The target is a bacterial DUF4926 domain-containing protein: MFKELDIAVLRRDVPEHDLKSGDIGAIVHCYDVGEMYEVEFVDAGGKTVALLTLGAADIRAMDGSEILHVRGLEKAAA

The starting binder was an antibody Fv: VH: QVQLVQSGAEVKKPGSSVKVSCKASGYNLSRRELHWVRQAPGQGLEWIGYISISRGKIEYNQNFKDKATITADESTNTAYMELSSLRSEDTAFYFCARYPPIESYWGQGTTVTVSS VL: DIQLTQSPSSLSASVGDRVTMSCKSSQSLLDTTFGRNDFAWYQQKPGKAPKLLIYWAKNLASGVPSRFSGSGSGTDFTLTISSLQPEDIATYYCHQPLEGWTFGGGTKLEIK

Structure prediction before any mutation:
Amino acid sequence: MFKELDIAVLRRDVPEHDLKSGDIGAIVHCYDVGEMYEVEFVDAGGKTVALLTLGAADIRAMDGSEILHVRGLEKAAA
Amino acid sequence: QVQLVQSGAEVKKPGSSVKVSCKASGYNLSRRELHWVRQAPGQGLEWIGYISISRGKIEYNQNFKDKATITADESTNTAYMELSSLRSEDTAFYFCARYPPIESYWGQGTTVTVSS
Amino acid sequence: DIQLTQSPSSLSASVGDRVTMSCKSSQSLLDTTFGRNDFAWYQQKPGKAPKLLIYWAKNLASGVPSRFSGSGSGTDFTLTISSLQPEDIATYYCHQPLEGWTFGGGTKLEIK
Repeated sequence: MFKELDIAVLRRDVPEHDLKSGDIGAIVHCYDVGEMYEVEFVDAGGKTVALLTLGAADIRAMDGSEILHVRGLEKAAA
Repeated sequence: QVQLVQSGAEVKKPGSSVKVSCKASGYNLSRRELHWVRQAPGQGLEWIGYISISRGKIEYNQNFKDKATITADESTNTAYMELSSLRSEDTAFYFCARYPPIESYWGQGTTVTVSS
Repeated sequence: DIQLTQSPSSLSASVGDRVTMSCKSSQSLLDTTFGRNDFAWYQQKPGKAPKLLIYWAKNLASGVPSRFSGSGSGTDFTLTISSLQPEDIATYYCHQPLEGWTFGGGTKLEIK
């Protein structure tokens, strides 16, 4: 169960947005139905990479035993 | 409470322009796409375009590319749509709508009437 | 461009009838990453803004009576009203958001 402004960890790749399992986003809205959330993924410069509607199957909480890691974003040629 | 409140009805002469406002309350306009849709009397729904402030993106239906200009003012949490070179066929209801659709919020509509 | 074709364009039925209407998309609307269809049904009553009935093809929106249901996947979608009520007089539109919004032409529902 997430609240607004919580950190959420993506559970699966989302290739259409160049996102991968393990990428982190922020909960920007909690919907009334189905434990659904609006999740914003931003790059280090604060630019929105994606704003996705995700459910509990798509995201998880960060584990206290995890080390944060950076992943470079590049718009690969198709 | 999420709400989209649009500016009042407009009666315009052909060749003039009109700017319709859509004020959002209960959420930050920059967090969602804000779309514009028109409906001519007795007709279906026709998408005009949208703005996404957070992604820095504005897109238009090709049929409206030279007709409509969509803007927003973050400080007032208000989106705008301006129609230029008005013609009688631009007479319609104009709606703003928030995306994504799970929680559907539409403005009440703004009537624009173009007559001589 | 994604086209949505609704049928029938108009429909007349009696209170208590089971009503169905369809919408066909020129392209698949199934999002295989999330296993859901980017497709919605809206109800519009005269003089009012459209109201969401069904999102992701089959999910009932908040506050919508359970007599409404959506089915279908990919390119073929159906809206069903299990027992028509007088307040269901409206025009119904299908909708997709993927490559610019597209609405179907509408199905006008009247009650005999």

The site was a stretch of β-strands with flanking loops. The heavy chain faced target His29, Tyr31 and the region around Thr48, with acidic Asp32, Glu38 and Glu40 nearby. The light chain covered target Met36, Thr53 and a hydrophobic patch at Val14 and Leu54.

Numbering is sequential along each chain, not by an antibody scheme. Every structure and effect on binding here came from computation, not experiment.

## Trial 1

The changes were heavy Pro100Gly and Ile102Arg, with light Tyr55Arg. The isoleucine lay against target Tyr31; the other two only grazed the surface. Predicted binding got worse. No reliable pose emerged, so contacts could not explain why.

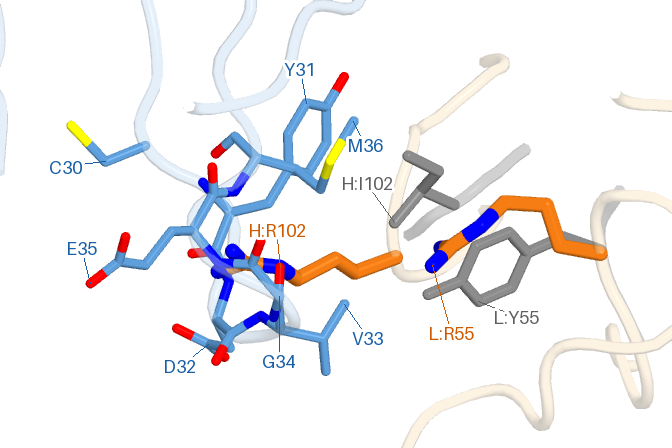
Heavy Ile102Arg and light Tyr55Arg overlaid on the earlier pose near target Tyr31 and Val33, with old side chains gray, new ones orange and target residues blue. The close-ups each come from a single predicted structure, whose polar contacts are dashed; the text follows the consensus of the predictions, so the two can differ.

## Trial 2

Heavy Ser54Ile and Glu103Lys came with light Thr33Asn and Phe34Leu. The serine skimmed target Glu40 and Thr48, the glutamate and threonine hydrogen-bonded to target His29 and Glu16 respectively, and the phenylalanine covered target Val14, Leu54 and Asp58. The variant was dropped, being predicted to bind worse. Its placement was uncertain, perhaps because both chains were disturbed together.

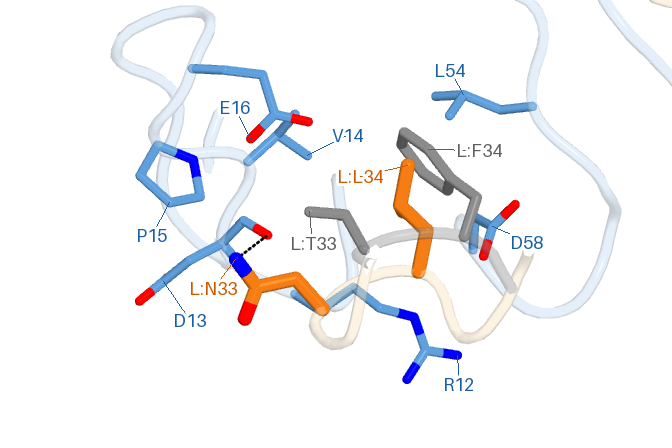
Light Phe34Leu and Thr33Asn near target Val14, Glu16 and Leu54.

## Trial 3

Heavy Ser54Arg, at the fringe, accompanied light Thr33Ile, Phe34Ile and Arg36Lys, whose original residues held target Glu16, the hydrophobic patch and the Thr53 backbone. What followed was impaired computed binding, without a dependable pose. Isoleucine cannot make threonine's side-chain hydrogen bond, which may have contributed.

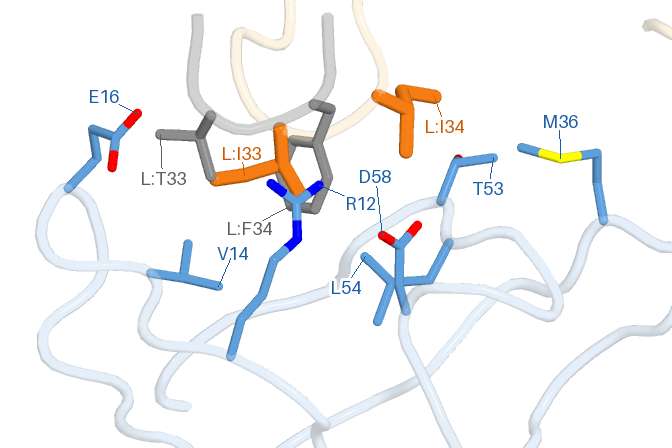
Light Phe34Ile and Thr33Ile near target Val14, Glu16 and Leu54.

## Trial 4

Heavy Arg32Glu and Glu103Lys reversed the charges of both hydrogen-bond partners of target His29, while light Phe34Leu took the ring off the hydrophobic patch. The predicted verdict was impairment. The complex could not be modelled confidently, leaving the cause open.

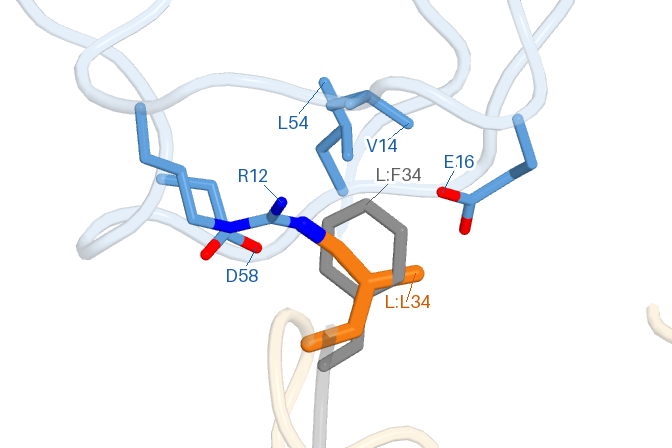
Light Phe34Leu beside target Val14, Leu54 and Asp58.

## Trial 5

Heavy Arg31Gly, Arg32Gln and Glu103Met were combined with light Arg36Ser. The old side chains supplied a salt bridge to target Glu4 and hydrogen bonds to target His29 and the Val28 and Thr53 backbones. The calculation placed the variant below the incumbent, still the starting design. No clear pose resulted; plausibly too much polar anchoring went at once.

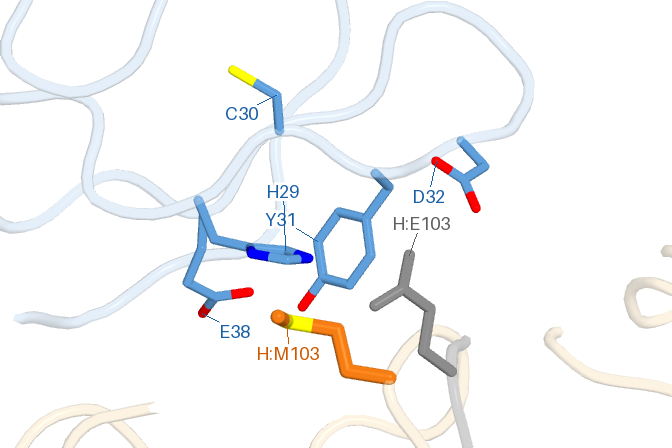
Heavy Glu103Met overlaid on the earlier pose near target His29, Tyr31 and Asp32.

## Trial 6

Heavy Arg32Gln, Arg55Lys and Pro100Ile joined light Phe34Tyr. The arginines had met target His29 and Thr48, the proline was a marginal contact, and the phenylalanine sat on the hydrophobic patch. Binding was expected to weaken. With the pose uncertain, no single change could be blamed.

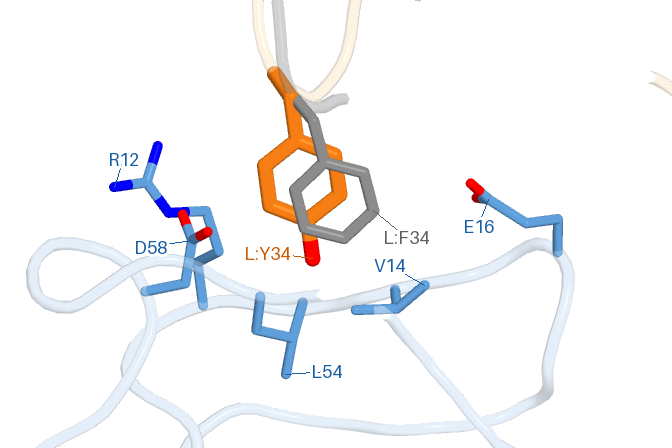
Light Phe34Tyr near target Val14, Leu54 and Asp58.

## Trial 7

Heavy Arg32Phe, Arg55Leu and Ile102Val replaced residues touching target His29, Thr48 and Tyr31, respectively. This one was a keeper, predicted to bind better, and all three changes entered the incumbent.

The phenylalanine gave up a hydrogen bond but lay against both target His29 and Tyr31. The leucine reached target Ala50 as well as Thr48, and the valine stayed on Tyr31. Nonpolar side chains probably suited these rings and small residues better than flexible arginines, which are costly to strip of water.

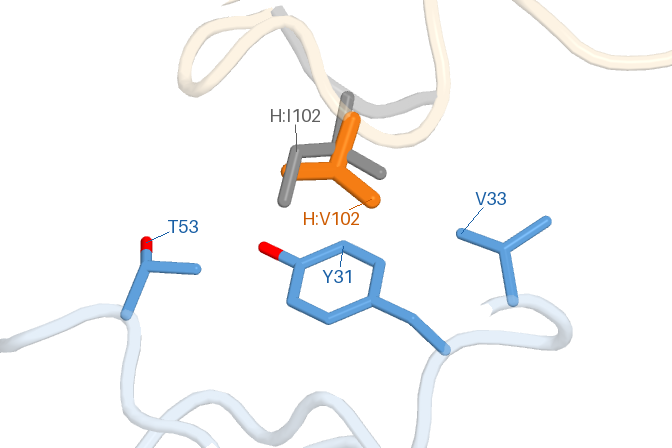
Heavy Ile102Val near target Tyr31, Val33 and Thr53.

## Trial 8

Heavy Phe32Leu removed the new ring from target His29 and Tyr31. Light Phe34Tyr and Arg36Tyr altered the patch contact, now including target Arg12, and the partner of the target Thr53 backbone. A large predicted impairment followed, with no trustworthy pose. Tyrosine may have been unable to reproduce arginine's backbone bond.

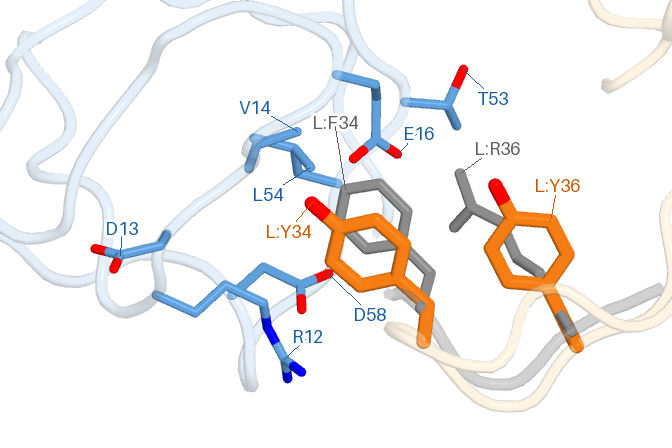
Light Phe34Tyr and Arg36Tyr overlaid on the earlier pose near target Val14, Thr53 and Leu54.

## Trial 9

Light Phe34Tyr and Arg36Tyr returned, now with heavy Leu55Tyr, where leucine touched target Thr48 and Ala50. The computed verdict was severe impairment, again without a settled pose. Heavy Phe32 was intact this time, which cast suspicion on the shared tyrosine pair without isolating it.

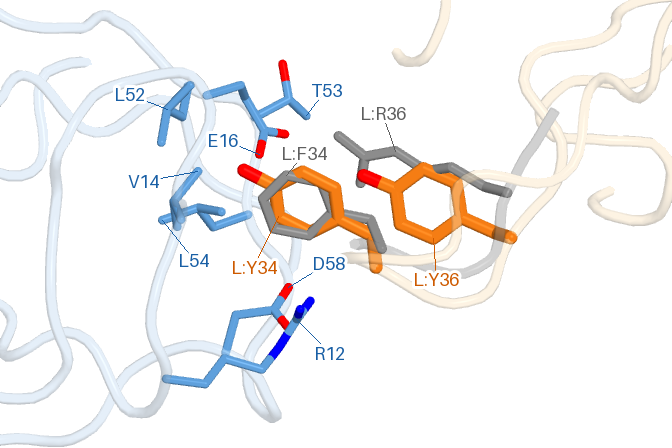
Light Phe34Tyr and Arg36Tyr near target Arg12, Thr53 and Leu54.

## Trial 10

Heavy Phe32Leu, Ser52Thr and Glu103Asp came with light Tyr55Gly. The phenylalanine and glutamate both engaged target His29 and Tyr31, while the serine and tyrosine brushed target Leu51 and Val33. Predicted binding fell below the incumbent's.

The leucine met target Glu38 instead of the two rings. The aspartate retained target Tyr31 and a bond to the Asp32 backbone but lost the His29 bond, probably through shorter reach. The threonine added nothing, the glycine made no lasting contact, and neighbouring contacts with target Thr48 and Ala50 disappeared.

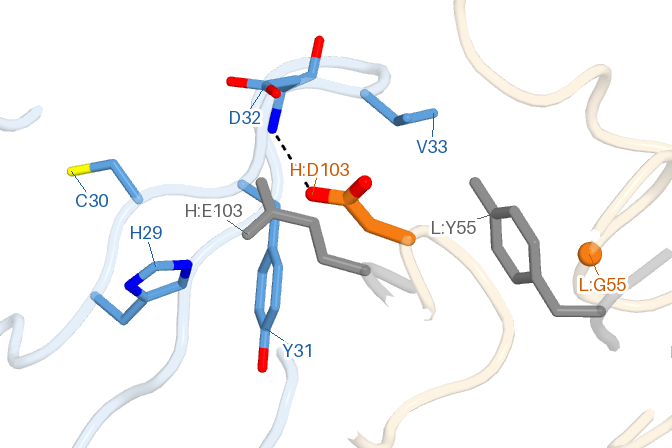
Heavy Glu103Asp and light Tyr55Gly near target His29, Tyr31 and Val33.

## Trial 11

Heavy Phe32Leu and Pro100His changed residues resting on target His29, Tyr31 and Glu38; light Thr33Asn and Phe34Arg changed those on target Glu16 and the hydrophobic patch. Modelled binding got much worse. There was no reliable pose to inspect, though a charge over target Val14 and Leu54 was a plausible liability.

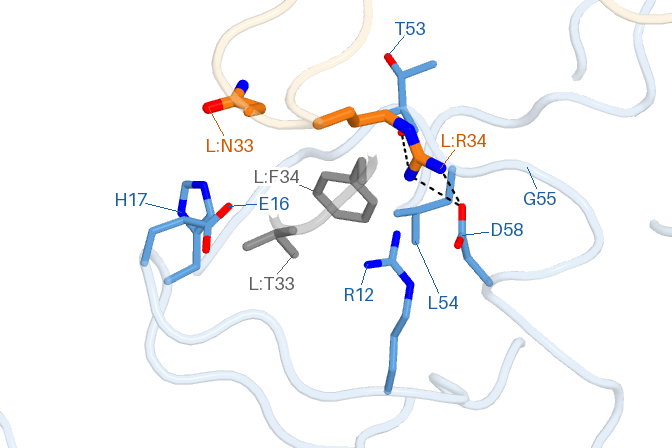
Light Phe34Arg and Thr33Asn near target Arg12, Glu16 and Leu54.

## Trial 12

The changes were heavy Ser52Leu and Ser54Ala, with light Pro97Ser. The first serine grazed target Leu51, the second made a backbone hydrogen bond with target Thr48, and the proline had no persistent contact. The variant was kept whole as the new incumbent, with better predicted binding.

Heavy Leu52 settled against target Leu51, a hydrophobic pairing that may explain the gain, since heavy Ala54 made only glancing contact and light Ser97 none. The neighbours shifted too. Heavy Arg31 exchanged its target Val28 backbone bond for a salt bridge to Glu40, heavy Leu55 moved from target Ala50 to Val49, and heavy Pro100 from target Glu38 to Thr53.

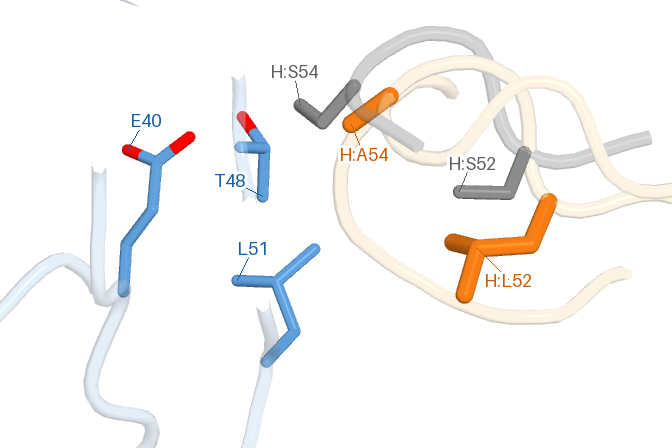
Heavy Ser54Ala and Ser52Leu near target Glu40, Thr48 and Leu51.

## Trial 13

Heavy Pro100Glu and light Arg36Lys replaced two partners of target Thr53, and light Phe34Leu replaced the ring on the patch. The result was a steep computed loss of binding. No convincing pose appeared, but the added carboxylate might have been repelled by target Glu38.

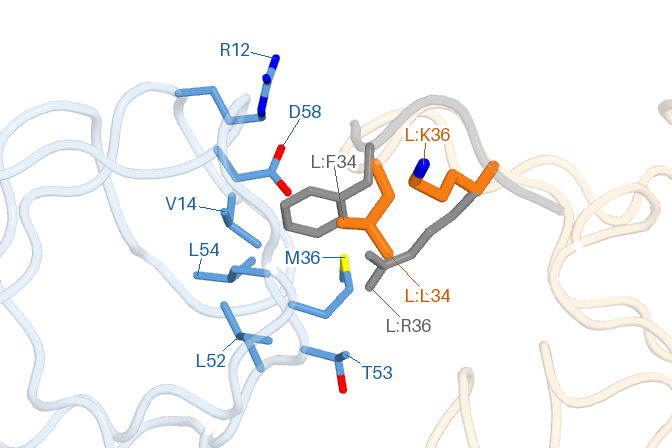
Light Phe34Leu and Arg36Lys overlaid on the earlier pose near target Val14, Thr53 and Leu54.

## Trial 14

Heavy Arg31Leu, Phe32Val and Leu55Asp came together. The arginine had engaged target Val28 and Glu40, the phenylalanine His29 and Tyr31, and the leucine Thr48 and Val49. The verdict was a large predicted impairment.

The salt bridge vanished, the valine made no steady contact, and the aspartate kept only target Thr48. Heavy Pro100 also left target Thr53. New contacts from heavy Tyr27 and Ala54 apparently could not replace the lost charge pairing and packing.

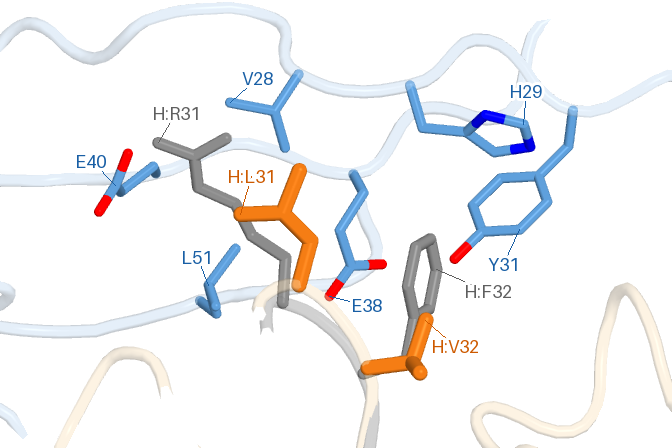
Heavy Arg31Leu and Phe32Val near target Val28, His29 and Glu40.

## Trial 15

Heavy Arg31Lys and Leu55Tyr, with light Phe34Asn, altered the partners of target Glu40, of Thr48 and Val49, and of the hydrophobic patch. The prediction put this far below the incumbent. Its pose was unresolved; lysine kept the charge, but small, polar asparagine was probably a poor cover for the patch.

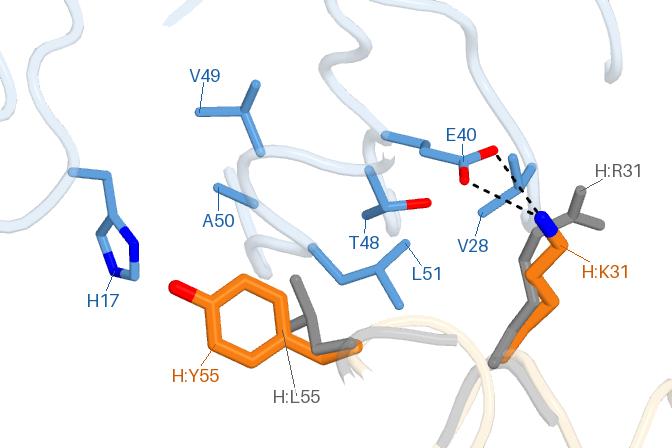
Heavy Leu55Tyr and Arg31Lys near target Glu40, Thr48 and Val49.

## Trial 16

Heavy Phe32Trp enlarged the ring on target His29 and Tyr31. Light Asp31Ser, Phe34Ser and Arg36Asn replaced an acid near target Glu16, the patch contact and the donor to the target Thr53 backbone. Binding was predicted to get far worse.

The tryptophan lay against target His29 and Glu38 and hydrogen-bonded to Tyr31, while light Thr32 and Thr33 gained hydrogen bonds. However, light Ser34 scarcely reached target Arg12, and light Ser31 and Asn36 held nothing. Losing the patch and backbone bond likely outweighed those gains and any relief of charge repulsion.

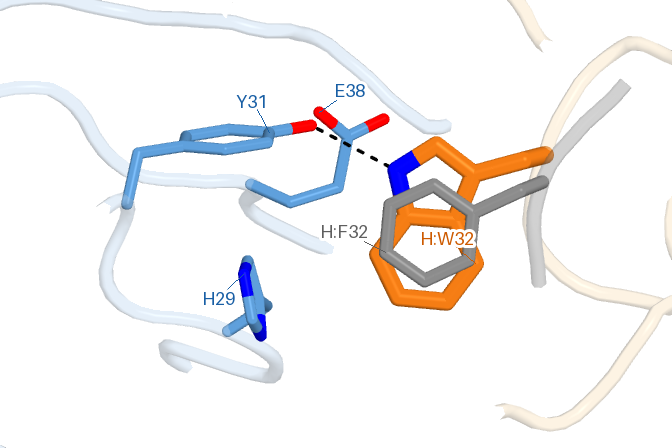
Heavy Phe32Trp near target His29, Tyr31 and Glu38.

## Trial 17

The changes were heavy Leu29Phe, Ile58Leu, Tyr99Trp and Pro100Thr. Only the proline had a steady contact, with target Thr53. The variant was a keeper, expected to bind better, and all four changes were retained.

Heavy Thr100 pressed against target Tyr31 and hydrogen-bonded to it, as heavy Phe32 shifted from that ring to target Glu38. Heavy Leu55 gained target Leu51 and light Thr33 a backbone bond with target Arg12, while heavy Glu103 lost its bond to the target Asp32 backbone. Threonine's compact mix of hydroxyl and methyl plausibly suited the tyrosine, though the other three changes, still out of contact, may have helped indirectly.

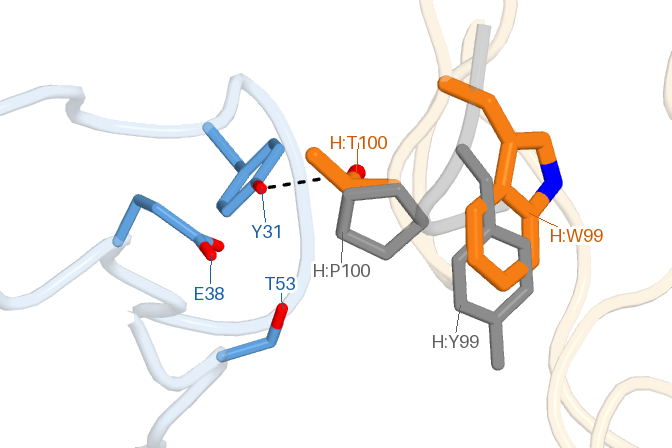
Heavy Pro100Thr and Tyr99Trp near target Tyr31, Glu38 and Thr53.

## The final design

The best design combined the changes of trials 7, 12 and 17: VH: QVQLVQSGAEVKKPGSSVKVSCKASGYNFSRFELHWVRQAPGQGLEWIGYILIALGKLEYNQNFKDKATITADESTNTAYMELSSLRSEDTAFYFCARWTPVESYWGQGTTVTVSS VL: DIQLTQSPSSLSASVGDRVTMSCKSSQSLLDTTFGRNDFAWYQQKPGKAPKLLIYWAKNLASGVPSRFSGSGSGTDFTLTISSLQPEDIATYYCHQSLEGWTFGGGTKLEIK

It was predicted to bind far better than the start, with moderate confidence in the modelled interface.

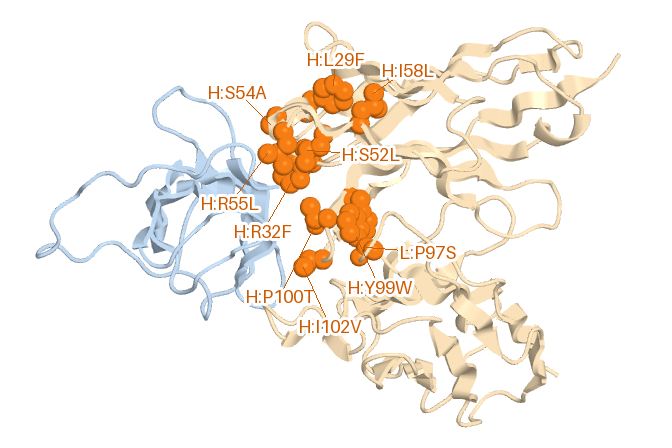
The final complex, with the target pale blue, the binder pale orange and side chains that differ from the start as orange spheres.

## What the target wants

On the heavy chain, the predictions favored nonpolar packing: Phe32 on target His29, Val102 on target Tyr31, and Leu52 and Leu55 along target Thr48 to Leu51. Specific polar partners surrounded it, with heavy Arg31 at target Glu40, heavy Thr100 at target Tyr31, and heavy Glu103 long enough to reach target His29.

On the light chain, they favored keeping Phe34 on the hydrophobic patch, Thr33 bonded to target Glu16 and Arg36 bonded to the target Thr53 backbone. Light Trp56 covered target Met36 and Thr53 but was never varied.

The predictions argued against replacing light Phe34 or Arg36, even conservatively, shrinking heavy Phe32, shortening or reversing heavy Glu103, or putting a charge at heavy position 55. Because every trial bundled several changes, these preferences remain inferences from combinations.